Scientist: The target is an AlpA family transcriptional regulator from Enterobacterales: MESQKLLRLAQVRAKTGLCKSQIYAHMKEKQFPSSIKIGPTAVAWLEQEIDEWINIKISESRGVISN

The starting nanobody, numbered sequentially along its chain, is: EVQLVESGGGVVQPGGSLRLSCAASGFTVSTNSLYWYRQAAGIERELIASILSFGQTFYVKSVKGRFTISRDNSENTMYLQMNSLRAEDTGLYYCAKFKDNTNYYDPFNPNSMAYWGQGTLVTVSS

Structure prediction before any mutation:
Amino acid sequence: MESQKLLRLAQVRAKTGLCKSQIYAHMKEKQFPSSIKIGPTAVAWLEQEIDEWINIKISESRGVISN
Amino acid sequence: EVQLVESGGGVVQPGGSLRLSCAASGFTVSTNSLYWYRQAAGIERELIASILSFGQTFYVKSVKGRFTISRDNSENTMYLQMNSLRAEDTGLYYCAKFKDNTNYYDPFNPNSMAYWGQGTLVTVSS
Repeated sequence: MESQKLLRLAQVRAKTGLCKSQIYAHMKEKQFPSSIKIGPTAVAWLEQEIDEWINIKISESRGVISN
Repeated sequence: EVQLVESGGGVVQPGGSLRLSCAASGFTVSTNSLYWYRQAAGIERELIASILSFGQTFYVKSVKGRFTISRDNSENTMYLQMNSLRAEDTGLYYCAKFKDNTNYYDPFNPNSMAYWGQGTLVTVSS
């Protein structure tokens, strides 16, 4: 496996349906993937972690797992 | 090289407790998602618990409230504390890790996992 893809906030919002305030609130509670600093004022997320989170939320909403 | 090694299995009576360990090498436990599976005789491996890269934990209904995942970054090890054990908990217990850089991250499909330990046996018998 040769590369990982980073997502910026707009892409994370589009992929998850969450707004900015929801994303950062969930991160503070350790309920969402942590961001990676990619510049002095820039952050990104690993797409792999976002996709994993989405699959877990689907399973949780369908009653297969719980926190 | 990624390696996972389970330990801590044994024989215990119903109502007893065990703590399983999953010692990891080749990656950092504190920043990677890891999963516990179990396999009873004649049955496919089934997911029972997970700890995600950011620390959130999830459990299937049959173990929730009885099993607890934790990890120790200094030992690069994930644990499964199993309490109130039942005969139905008997089986081989595996830790597992996803394939990197895949488009499919389904923790309920064991074919999504690239790395497995060799398993540790838990027997719950009266």

Colleague: Every structure and every effect on binding here comes from computation, not experiment.

Scientist: What does Tyr35→Asp do in the binder's CDR1?

Colleague: It is expected to reduce affinity. Tyr35 hydrogen-bonds to the target's Glu52, whereas the aspartate mutant cannot be placed reliably on the target. A likely reason is that aspartate is too short to reach that partner and brings a negative charge toward an acidic helix. The starting design remains the template, the best design so far, on which each mutant is built.

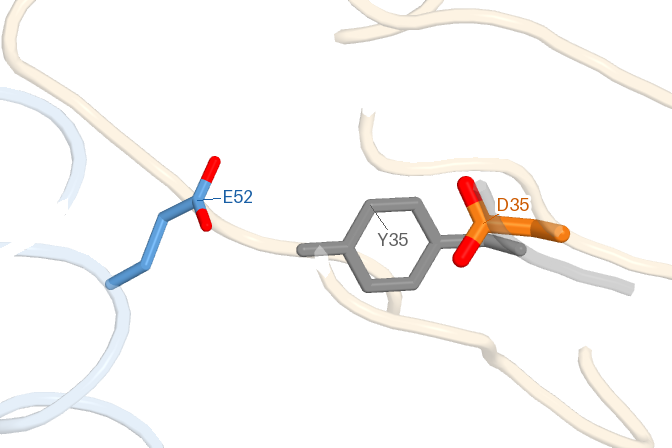
Tyr35→Asp beside target Glu52, with the old side chain in gray, the new one in orange and the target in blue. Here and below, any dashes link polar atoms that lie close in one sampled model; only those that persist from model to model count as bonds in the text.

Scientist: What about Asn101→Ser, in CDR3?

Colleague: That is predicted to be tolerated, with no real change. Asn101 rests against the target's Gln4, in the N-terminal loop, and the shorter serine finds no lasting partner. Elsewhere, binder Gln56 gains a hydrogen bond to target Gln31, while binder Phe54 loses touch with target Lys30. These shifts may offset one another, and the template keeps asparagine.

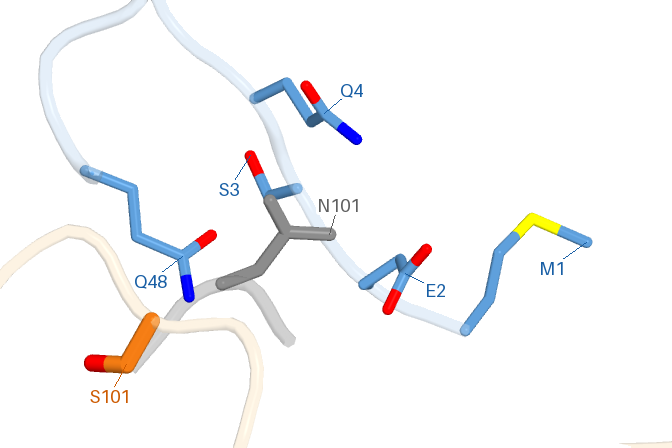
Asn101→Ser, shown with the target's Met1 through Gln4 and Gln48.

Scientist: And removing that side chain altogether, with Asn101→Gly?

Colleague: It comes out level in the prediction. The contact with target Gln4 disappears, and the glycine backbone hydrogen-bonds to target Gln48. Since neither serine nor glycine makes a difference, the asparagine side chain seems to contribute little. The template is unchanged.

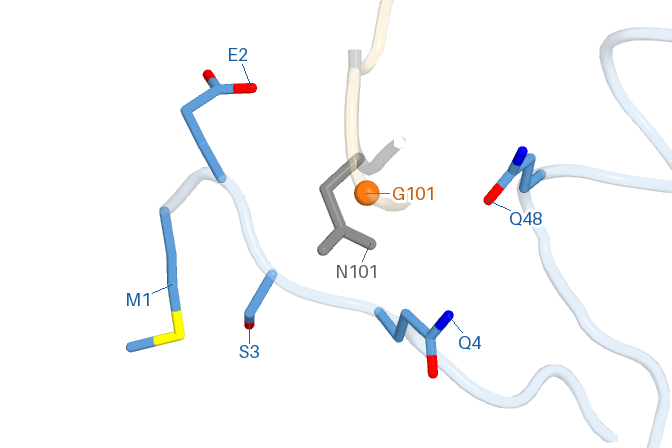
Asn101→Gly near the target's N-terminal residues and Gln48.

Scientist: Further along CDR3, how does Tyr105→Glu fare?

Colleague: This mutant is expected to be a weaker binder. Tyr105 lies against Gln48, Asp51 and Glu52 on the target's helix, and its backbone hydrogen-bonds to target Asn55. With glutamate, no dependable bound arrangement emerges. Putting a carboxylate beside two acidic residues probably causes repulsion, and the replacement is dropped.

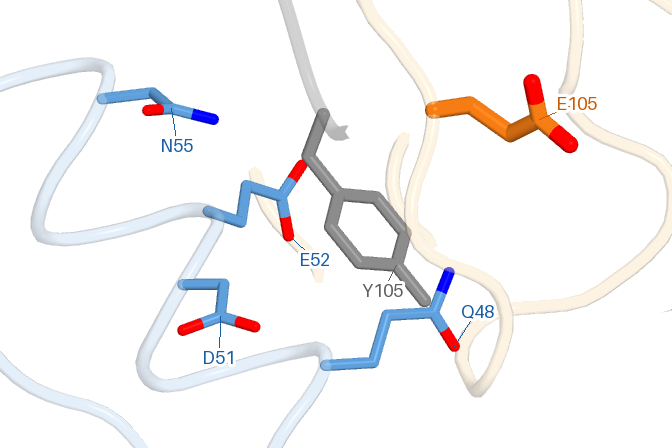
Tyr105→Glu with target Gln48, Asp51, Glu52 and Asn55.

Scientist: What happens with Asp100→Glu, in the same loop?

Colleague: Affinity is expected to stay about the same. Asp100 only grazes the target's Gln48, and glutamate, which carries the same charge on a longer arm, makes no persistent contact. Binder Phe54 again loses its contact with target Lys30, at no apparent cost. The template retains aspartate.

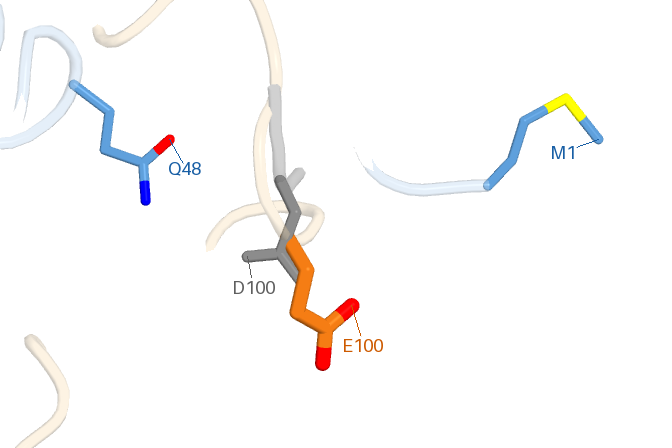
Asp100→Glu, shown with target Met1 and Gln48.

Scientist: And Phe98→Leu, near the start of CDR3?

Colleague: It is expected neither to help nor to hurt. The phenyl ring sits against the target's Glu52, while the smaller leucine merely brushes that residue and Gln48. Binder Gln56 picks up a hydrogen bond to target Gln31, and binder Phe54 lets go of target Lys30. The ring at 98 appears dispensable, but leucine offers no advantage and is not carried forward.

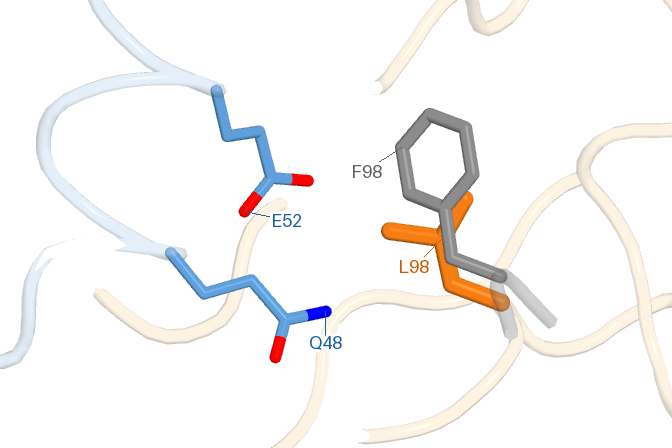
Phe98→Leu alongside the target's Gln48 and Glu52.

Scientist: Turning to CDR2, what does Phe54→Trp do?

Colleague: It is expected to enhance affinity greatly, and this mutant becomes the template. Phenylalanine contacts the target's loop from Lys30 to Pro33, along with Trp53 on the helix. Tryptophan gives up Lys30 and Gln31, keeps Phe32, Pro33 and Trp53, and adds the target's Glu49. Meanwhile binder Gln56 gains a hydrogen bond to target Gln31, and binder Tyr105 loses contact with target Asp51. My reading is that the broader indole ring better covers the hydrophobic patch where the target's loop meets its helix.

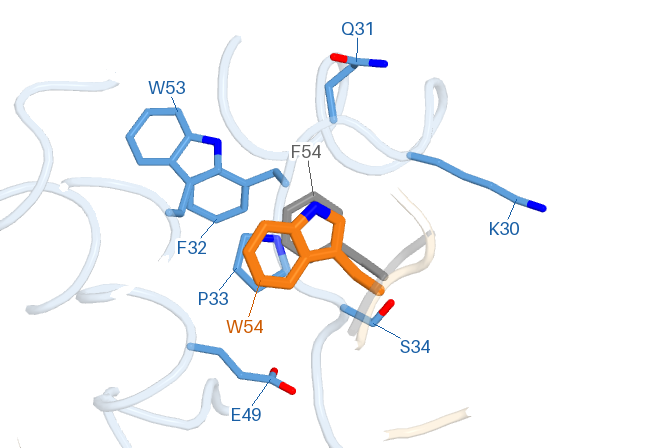
Phe54→Trp among the target's Lys30 through Ser34, Glu49 and Trp53.

Scientist: Two residues along, what about Gln56→Leu?

Colleague: That comes out behind in the prediction. In the template, Gln56 both leans on the target's Gln31 and hydrogen-bonds to it. Leucine has no polar side-chain group and instead touches target Asn67. Binder Leu52 gains contact with target Ile56, but this apparently does not make up for losing the pairing between the glutamines. Gln56 stays.

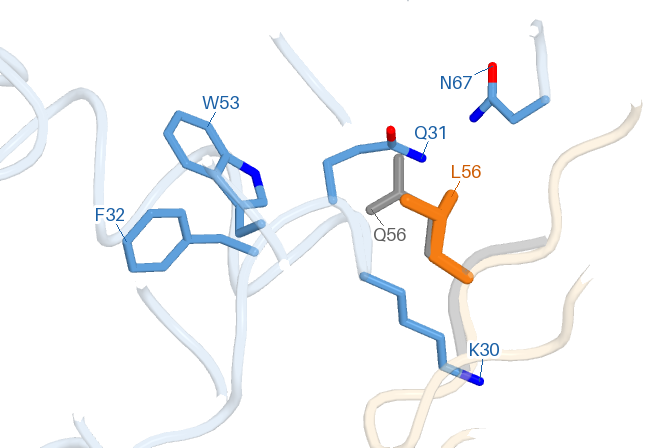
Gln56→Leu with target Lys30, Gln31, Phe32, Trp53 and Asn67.

Scientist: How does Leu52→Trp turn out, also in CDR2?

Colleague: It is predicted to be severely damaging, so the template stands. Leu52 rests on the target's Glu52, whereas tryptophan contacts target Ile56, one helical turn away. The bulky double ring may not fit where leucine sits, although this exchange of contacts alone does not explain so large a loss.

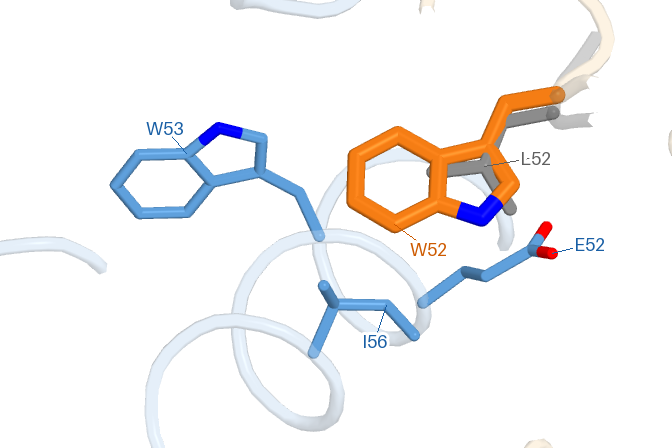
Binder Leu52→Trp beside target Glu52, Trp53 and Ile56.

Scientist: And Leu52→Arg at that same position?

Colleague: It is expected to hurt, though less than tryptophan. Arginine could in principle form a salt bridge with the target's Glu52, but none appears. It too trades that contact for target Ile56, which binder Trp54 now also reaches. A charge held in the interface without a partner may be the cost. The template keeps leucine.

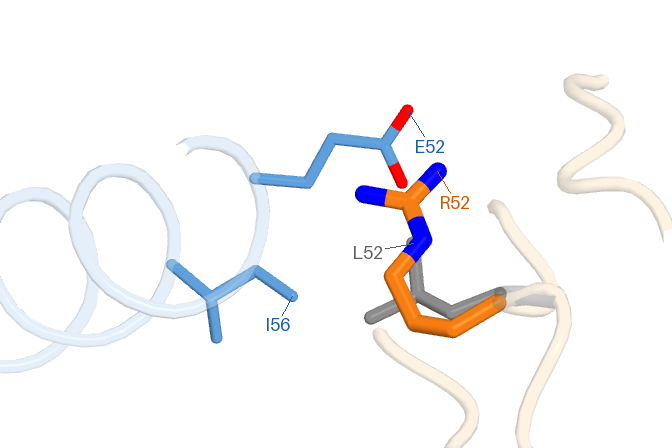
Binder Leu52→Arg with target Glu52 and Ile56.

Scientist: What does Phe58→Trp do, toward the end of CDR2?

Colleague: The prediction puts it even with the template. Phe58 already lies against the target's Ile56 and Ile65. Tryptophan keeps both and extends to target Glu60, Ser66 and Asn67. Either ring presumably covers the two isoleucines well enough, and touching their polar neighbours seems to add little. Phenylalanine is retained.

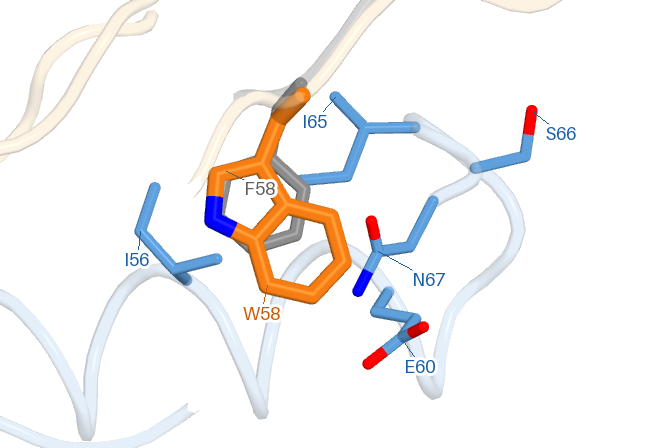
Phe58→Trp among target Ile56, Glu60, Ile65, Ser66 and Asn67.

Scientist: Back in CDR3, what about Tyr105→Pro?

Colleague: That is predicted to be advantageous, and proline joins the template. Tyrosine's hydrogen bond to target Gln48 is lost, but proline still sits against Gln48 and Glu52, adds Asp51, and preserves the backbone hydrogen bond to Asn55 on that helix. Binder Trp54 gains contact with target Gln31, the backbone of binder Lys99 bonds to target Gln48, and binder Asn101 meets target Glu2. Proline is uncharged, unlike the glutamate tried here, and its ring restricts the backbone, which may hold CDR3 in a shape that suits the helix.

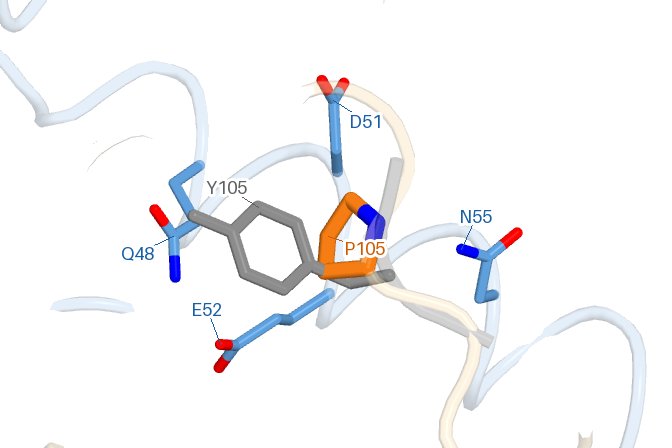
Tyr105→Pro beside the target's Gln48, Asp51, Glu52 and Asn55.

Scientist: What is the effect of Trp54→Asp in CDR2?

Colleague: This mutant is expected to be a far weaker binder. Trp54 spans the target's Gln31, Phe32, Pro33, Glu49 and Trp53, and with aspartate the prediction settles on no trustworthy complex. A small, charged side chain probably leaves the hydrophobic patch uncovered and may also repel target Glu49. Tryptophan stays.

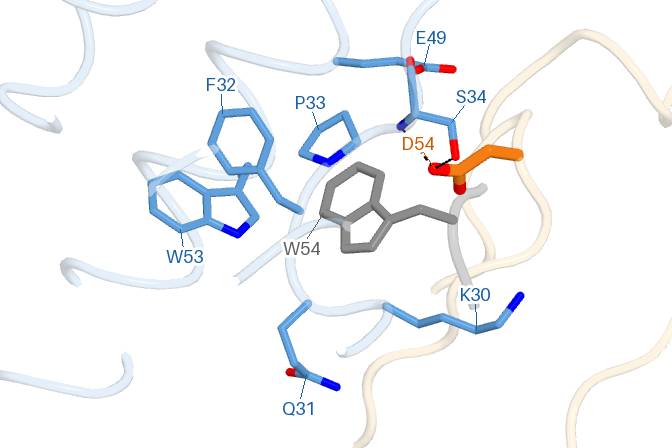
Trp54→Asp with the target's Lys30 through Ser34, Glu49 and Trp53.

Scientist: And Asp100→Ile in CDR3?

Colleague: It is predicted to be tolerated, without benefit. Aspartate only skims the target's Gln4 and Gln48. Isoleucine makes fuller contact with Gln4, and binder Tyr35 regains its hydrogen bond to target Glu52. With glutamate and isoleucine both neutral in effect, this position seems peripheral and indifferent to losing its charge. The template does not change.

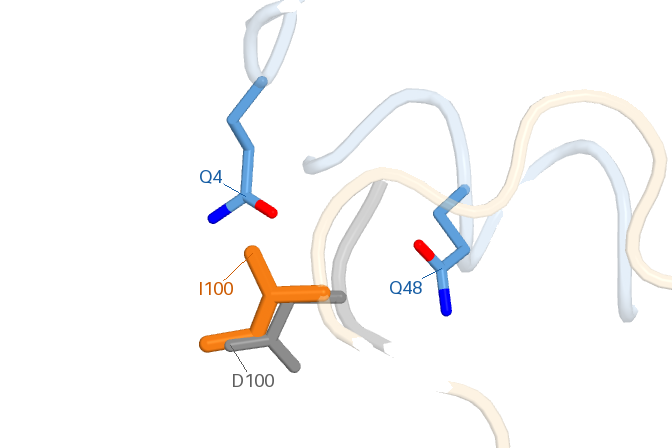
Asp100→Ile near target Gln4 and Gln48.

Scientist: How does Leu52→Tyr fare in CDR2?

Colleague: It comes out ahead in the prediction and becomes the template. By now leucine makes only glancing contact with the target's Glu52 and Ile56, while tyrosine rests against both. Binder Trp54, Phe58 and Lys64 gain contacts with target Ile56, Ser66 and Asn67, respectively. In exchange, binder Gln56 and Pro105 lose their hydrogen bonds to target Gln31 and Asn55, and binder Phe98 leaves target Glu52. A single flat ring may be suited to bridging the two helix residues, where tryptophan and arginine engage only Ile56, though those replacements belong to an earlier template.

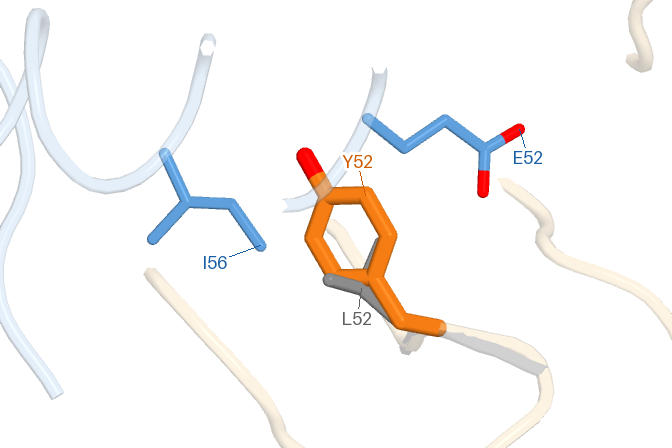
Binder Leu52→Tyr alongside target Glu52 and Ile56.

Scientist: What about Lys99→Ser in CDR3?

Colleague: It is expected to help, and it is carried forward. Lysine has only marginal contact with the target's Glu2 and Gln48, so its positive charge appears to do little. Serine makes a backbone hydrogen bond to Gln48. Because that bond comes from the main chain, the benefit is probably indirect, with a smaller side chain letting the loop settle against the helix.

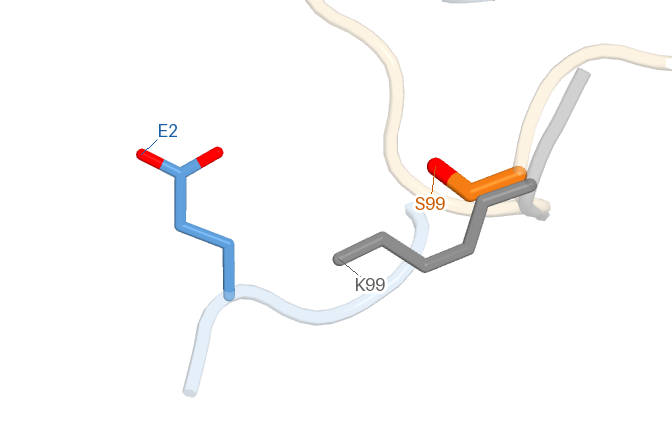
Lys99→Ser, shown with target Glu2.

Scientist: Which design is best overall?

Colleague: The one carrying Leu52→Tyr/Phe54→Trp/Lys99→Ser/Tyr105→Pro. It is expected to be a far stronger binder than the start, and its interface is predicted with confidence. Its sequence is: EVQLVESGGGVVQPGGSLRLSCAASGFTVSTNSLYWYRQAAGIERELIASIYSWGQTFYVKSVKGRFTISRDNSENTMYLQMNSLRAEDTGLYYCAKFSDNTNYPDPFNPNSMAYWGQGTLVTVSS

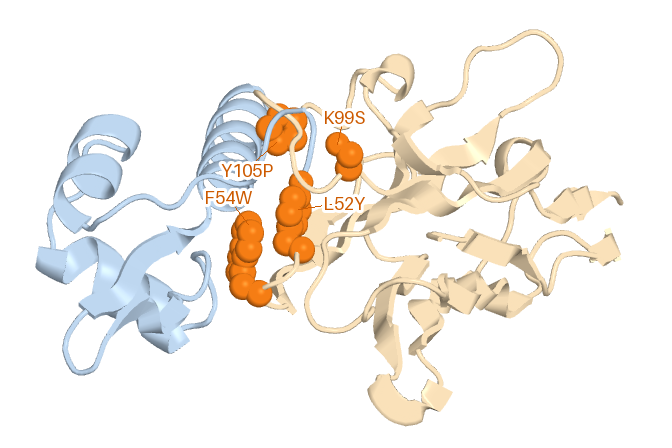
The whole final complex, with the target in pale blue, the binder in pale orange and the side chains that differ from the start as orange spheres.

Scientist: So what does this target want from a binder?

Colleague: The predictions favor an aromatic CDR2. Above all, they favor tryptophan at 54, over the target's Phe32, Pro33 and Trp53. Tyrosine at 52 spans target Glu52 and Ile56, and either phenylalanine or tryptophan at 58 covers target Ile56 and Ile65. At 56, facing target Gln31, glutamine is preferred to leucine.

In CDR3, they favor compact, uncharged residues at two places: proline at 105 against the acidic helix, and serine at 99 with its backbone bonded to target Gln48. Positions 98, 100 and 101 accept the replacements tried.

Other contacts in the final model are not probed by any mutant. Binder Ser33 and Ser53 hydrogen-bond to target Glu52 and Glu49, respectively, while binder Tyr59, Lys61, Lys64 and Phe108 engage the target's C-terminal loop.

The predictions argue against acidic side chains at binder positions 35, 54 and 105, all of which face carboxylates on the target's helix. They also disfavor tryptophan or arginine at 52, so neither extra bulk nor an opposite charge appears to be enough without a good fit.